# A minibinder at the surface of acylphosphatase

The target was acylphosphatase: MSKRCVKAVVAGKVQGVWYRKAVQDQALQHGVTGYAKNLPDGQVEVMLCGEGDAVNKVATWLWQGPPNARVTHVELESLEPRDPDNFVTL

The starting binder was: MRKELEKIIRKYIKNENDRRLFKEDFLDAFQEKGESAKVMVDQARYHGFPKLAKKLEKFFRKRGYPLN

Folding the sequences together gives this model.
Amino acid sequence: MSKRCVKAVVAGKVQGVWYRKAVQDQALQHGVTGYAKNLPDGQVEVMLCGEGDAVNKVATWLWQGPPNARVTHVELESLEPRDPDNFVTL
Amino acid sequence: MRKELEKIIRKYIKNENDRRLFKEDFLDAFQEKGESAKVMVDQARYHGFPKLAKKLEKFFRKRGYPLN
């Protein structure tokens, strides 16, 4: 299967550091669609849909984040296939 | 002060989504303390908005905020 969709929940200092924008930029660079959403508990929820290799590259990058972020955990979950048109921040 | 900062941000960040994210991540968290003023300036510079950063520096220094 060449296409996949995953959901990531990212923990750490990841809100208020432009993490959602950084994820959006990475996703667009790799042709990945989905969203990055601030959660009420301080985590960021990310959905990544696209080519398997591209999705894997962005998912791996989630651990790095932008320089002022401190990512302490990334929890991944496979989703049913989806094909959103763009990558949005929420 | 908030209205003035919003006008500055609108002038120097043209992309609507980037403006929304800057507001949510930095402006909404701004407390009238030097720490949050410095964070706003540094984040603008770091994320590729040097003209915005320079304008914000001038804005905050004029109002007595420490930025170093």

All structures and changes in binding described here were predicted by a computational model, and none was measured.

## The contacts around target Trp18

The first trial made the replacement H47N, which was predicted to improve binding and gave the new working design. His47, on the binder's third helix, had rested against target Trp18, and the smaller Asn47 did the same. Elsewhere, binder Asp25 stopped packing against that tryptophan but kept its hydrogen bond to the backbone. These contacts did not explain the gain.

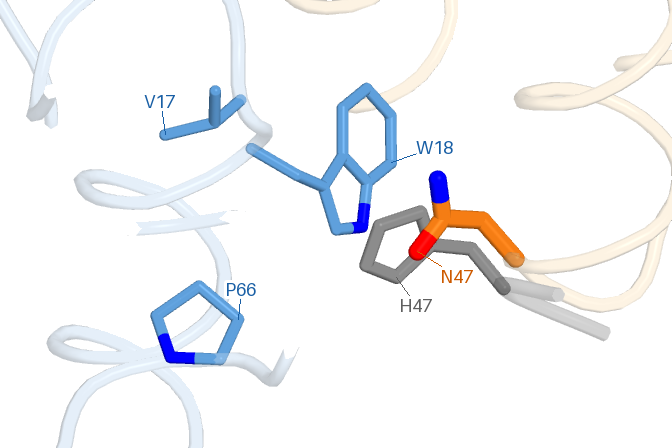
H47N beside target Val17, Trp18 and Pro66, with the old side chain in gray, the new one in orange and target residues in blue. These views use one predicted model apiece and draw its polar contacts as dashes; the text goes by what most predictions agree on, which may be fewer bonds.

The second trial combined L21Y, D25N and Y46W, and predicted affinity fell sharply. On the binder's second helix, Leu21 had lain against target Trp18, Lys21 and Thr89, and Asp25 had formed a salt bridge with target Arg20. Binder Tyr46, on the third helix, had touched target Pro67. The variant could not be placed reliably on the target and was dropped. Added bulk or the lost charge could have been responsible.

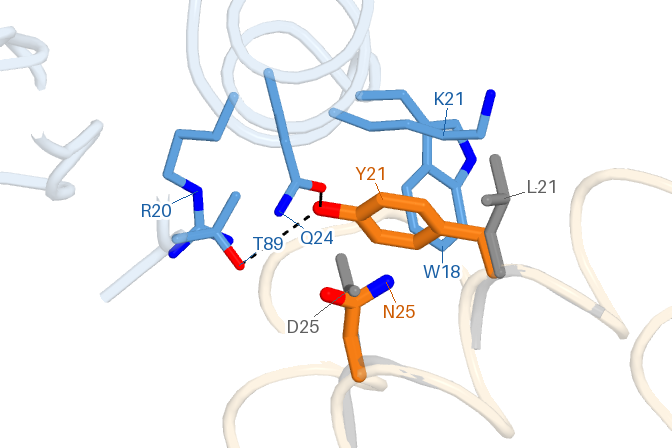
L21Y and D25N near target Trp18, Arg20, Lys21, Gln24 and Thr89, with the old binder laid onto the new pose.

With N17G, L21W and E24D, the third trial also scored far below the working design. Binder Asn17 had hydrogen-bonded to target Gln24 and Thr89, and binder Glu24 had paired with target Arg20. Glycine has no side chain to make such bonds, aspartate has less reach than glutamate, and tryptophan needs much more room than leucine. No dependable complex emerged, and the effects could not be separated.

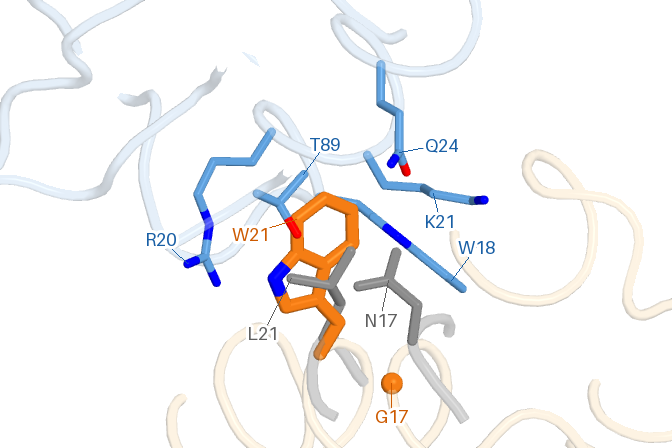
L21W and N17G with target Trp18, Arg20, Lys21, Gln24 and Thr89.

## The edge at target Asn68

The fourth trial introduced A29G, Q31L and Q43M. The result was expected to be a stronger binder, and all three replacements were carried forward. Binder positions 29 and 31 had no lasting contact with the target before or after. On the third helix, Gln43 had hydrogen-bonded to target Asn68, whereas Met43 packed against it. A flexible nonpolar side chain may have suited that spot, although the other replacements could have contributed indirectly.

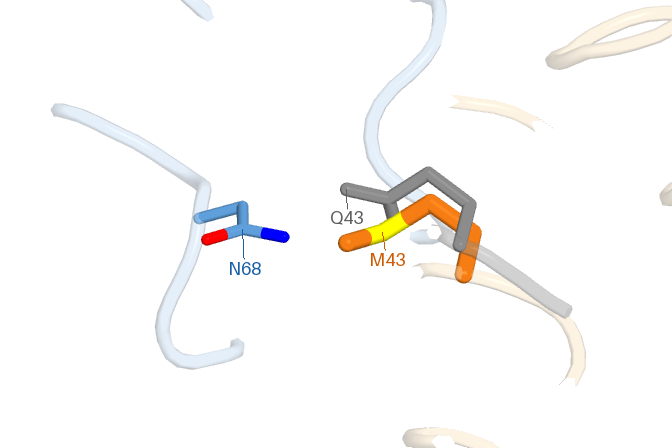
Q43M next to target Asn68.

## The rings facing the target's loops

In the fifth trial, F26I alone was predicted to impair binding severely. Phe26, on the binder's second helix, had packed against target Val17 and Trp18, and with isoleucine there the binder's placement became uncertain. Since both side chains are hydrophobic, the result suggested that this loop called for the reach and flat face of the phenyl ring.

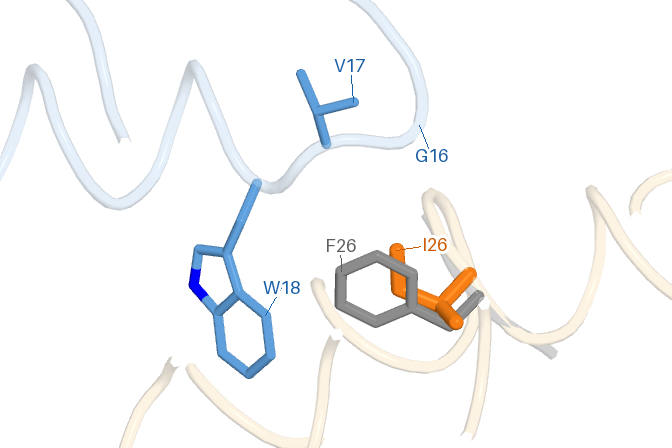
F26I with target Gly16, Val17 and Trp18.

The sixth trial, F22T, brought another large fall in predicted affinity. Binder Phe22, one helical turn from Phe26, had also leaned on target Trp18, and the variant yielded no trustworthy arrangement of the two proteins. A small, polar threonine probably could not supply the surface that phenylalanine had offered the tryptophan.

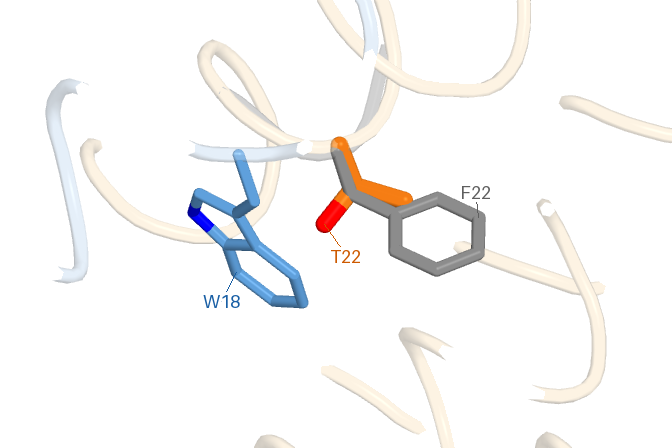
F22T beside target Trp18.

The seventh trial restored the original histidine through N47H and scored about level with the working design, so Asn47 stayed. Either side chain packed against target Trp18. The advantage of asparagine in the first trial therefore seemed to depend on the rest of the binder, which had since changed.

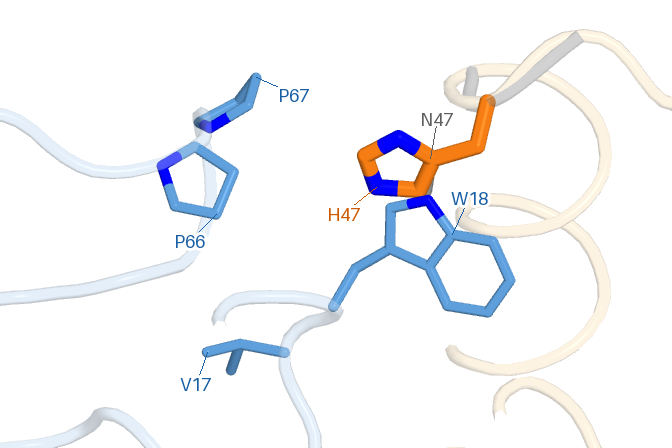
N47H among target Val17, Trp18, Pro66 and Pro67.

F26P, in the eighth trial, was expected to make a far weaker binder. It removed the ring that had covered target Val17 and Trp18, and no reliable binding geometry was found. Proline also lacks the backbone amide hydrogen needed within a helix, though the isoleucine result suggested that losing the ring was damaging enough.

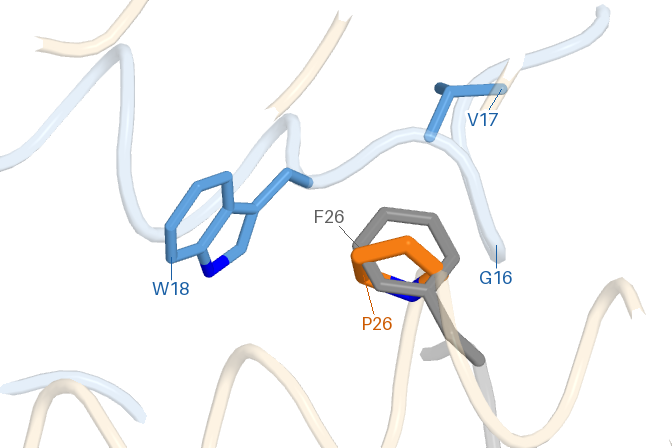
F26P with target Gly16, Val17 and Trp18.

The ninth trial joined Y46H, N47H and K54E. Predicted affinity hardly moved, and the replacements were not kept. Binder His46 met target Pro67 as tyrosine had, and binder His47 maintained the contact with target Trp18. Position 54, on the fourth helix, made no persistent contact with the target in either charge state. The preserved packing was consistent with the unchanged outcome.

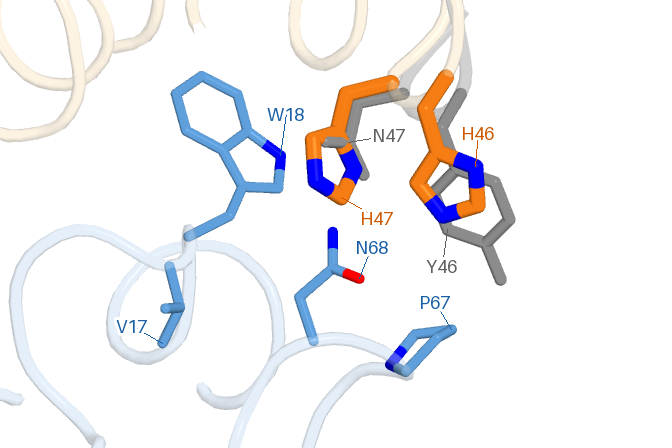
N47H and Y46H near target Val17, Trp18, Pro67 and Asn68.

## The acidic side chains of the second helix

The tenth trial, comprising E24D, D25H and F49Y, scored far below the working design. Binder Glu24 and Asp25 had both formed salt bridges with target Arg20, and Asp25 had also touched target Gly16 and bonded to the backbone of Trp18. Phe49, in a binder loop, had packed against the same tryptophan. The variant's position on the target was too uncertain to interpret. Shortening one acid and removing the other plausibly disrupted the pairing with arginine, but the new hydroxyl at position 49 could not be excluded as a cause.

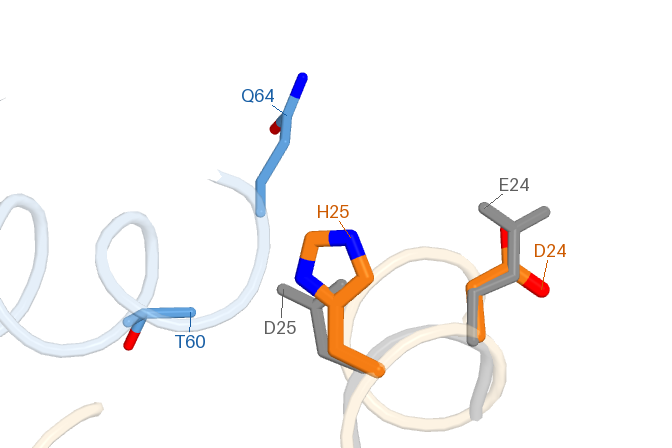
D25H and E24D with target Thr60 and Gln64, the old binder laid onto the new pose.

In the eleventh trial, E16D was predicted to leave binding much as it was, and it was not adopted. Neither acid at binder position 16 engaged the target steadily. Binder Phe26 picked up a contact with target Gly16, with no evident benefit.

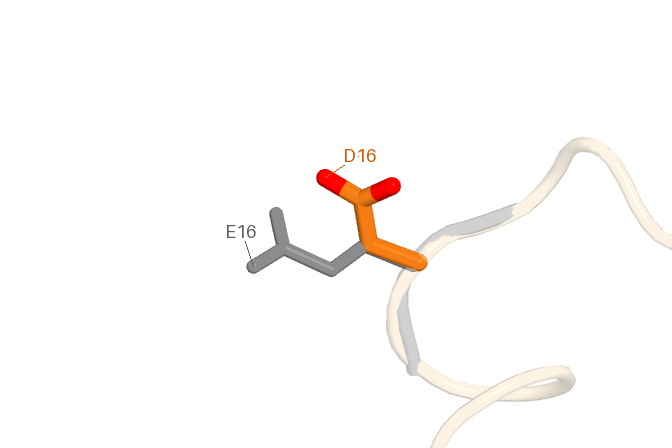
E16D, with no target residue close enough to be drawn.

## The third helix beside target Pro67 and Trp18

The twelfth trial made the replacement Y46T, and predicted affinity rose, so Thr46 entered the working design. Binder Tyr46 had rested on target Pro67, whereas threonine formed a hydrogen bond with target Asn68. A short side chain with a hydroxyl close to the helix apparently suited this loop better than a ring. Binder Phe26 again reached target Gly16, but that contact had brought no gain in the previous trial, leaving the hydrogen bond as the likelier explanation.

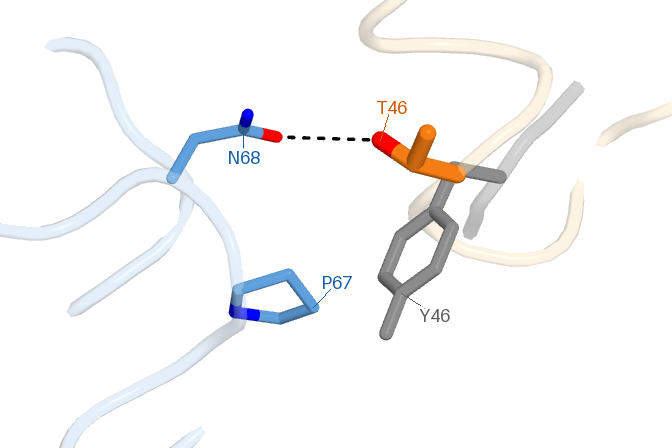
Y46T beside target Pro67 and Asn68.

N47L, in the thirteenth trial, was predicted to impair binding and was set aside. Binder Leu47 still touched target Trp18, while binder Phe26 lost its contact with target Gly16. Leucine may have shifted the packing around the tryptophan, and a more hydrophobic neighbor was evidently no advantage in itself.

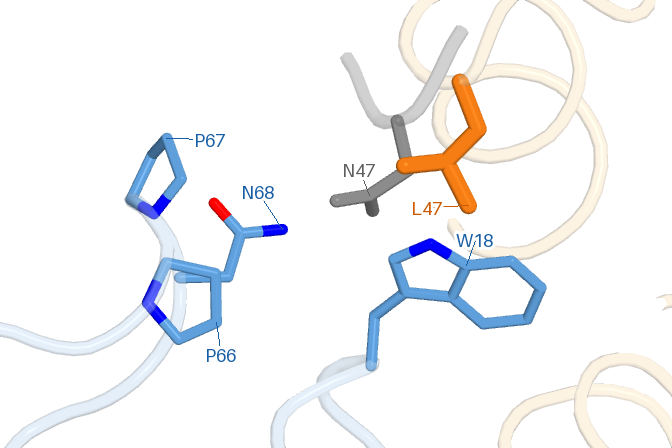
N47L among target Trp18, Pro66, Pro67 and Asn68.

## The two helices meeting at target Trp18

The fourteenth trial combined L21I, E24Q and F26Y, giving what was expected to be a much weaker binder. Each replacement looked conservative, but each altered a contact residue. Isoleucine moved the branch point of the side chain facing target Trp18, Lys21 and Thr89, glutamine removed a charge paired with target Arg20, and tyrosine added a hydroxyl to the ring lying against target Gly16, Val17 and Trp18. No convincing complex resulted, and no single replacement could be blamed.

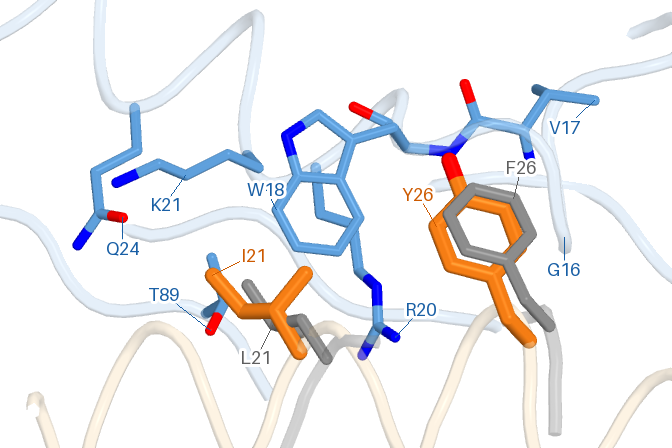
L21I and F26Y with target Gly16, Val17, Trp18, Arg20, Lys21, Gln24 and Thr89.

The fifteenth trial, N47Q, scored below the working design, which retained Asn47. Binder Gln47 kept the packing against target Trp18 and even added a hydrogen bond to it, so the contacts did not account for the loss. The cost of fitting and ordering a longer, more flexible side chain may have outweighed the new bond.

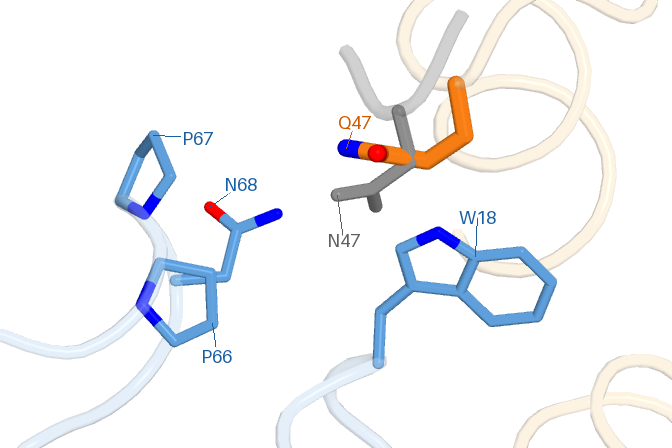
N47Q near target Trp18, Pro66, Pro67 and Asn68.

With L21D in the sixteenth trial, predicted affinity fell steeply. Binder Leu21 had nestled among target Trp18, Lys21 and Thr89, and the aspartate variant had no well-defined place on the target. Although an acid might in principle have paired with the lysine, this position more probably required nonpolar packing, and a carboxylate is costly to strip of water.

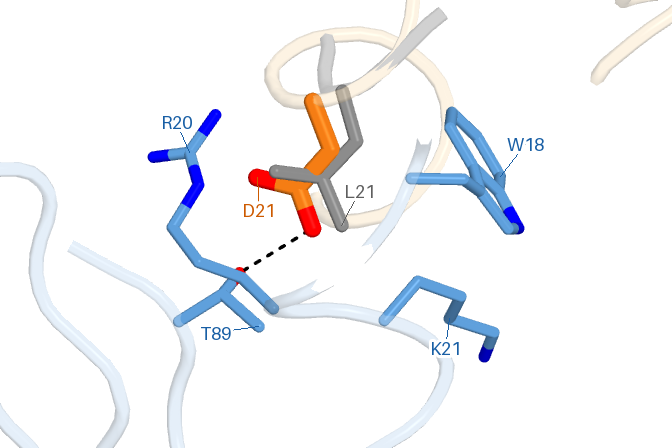
L21D with target Trp18, Arg20, Lys21 and Thr89.

## The interface as a whole

The best design was the one from the twelfth trial. It carried A29G, Q31L, Q43M, Y46T and H47N, and it scored far above the starting binder.

Its sequence was: MRKELEKIIRKYIKNENDRRLFKEDFLDGFLEKGESAKVMVDMARTNGFPKLAKKLEKFFRKRGYPLN

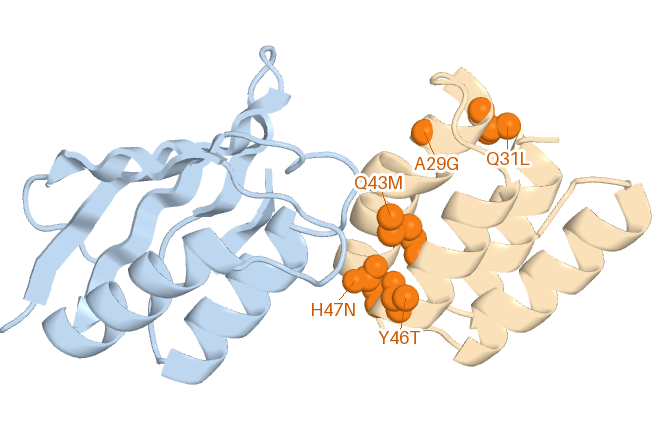
The whole final complex, with the target in pale blue, the binder in pale orange and the side chains that differ from the start as orange spheres.

The predictions favored a binder that surrounded target Trp18 with nonpolar side chains: Leu21, Phe22 and Phe26 from the second helix, joined by Phe49, which was never varied alone. Polar contacts bordered this patch. Binder Glu24 and Asp25 paired with target Arg20, binder Asp18 paired with target Lys21, and binder Asn17 and Arg20 hydrogen-bonded to target Thr89. The acids at positions 24 and 25 appeared worth keeping, although they were changed only alongside other residues.

On the third helix, the predictions favored a short hydrogen-bonding threonine at position 46, facing target Asn68. Methionine at position 43 met the same residue, but was supported only as part of a combination. Position 47 suited a compact polar residue, asparagine or in some settings histidine, while leucine and glutamine were disfavored. The changes most clearly to be avoided were an acid at binder position 21 and the loss of the aromatic ring at position 22 or 26.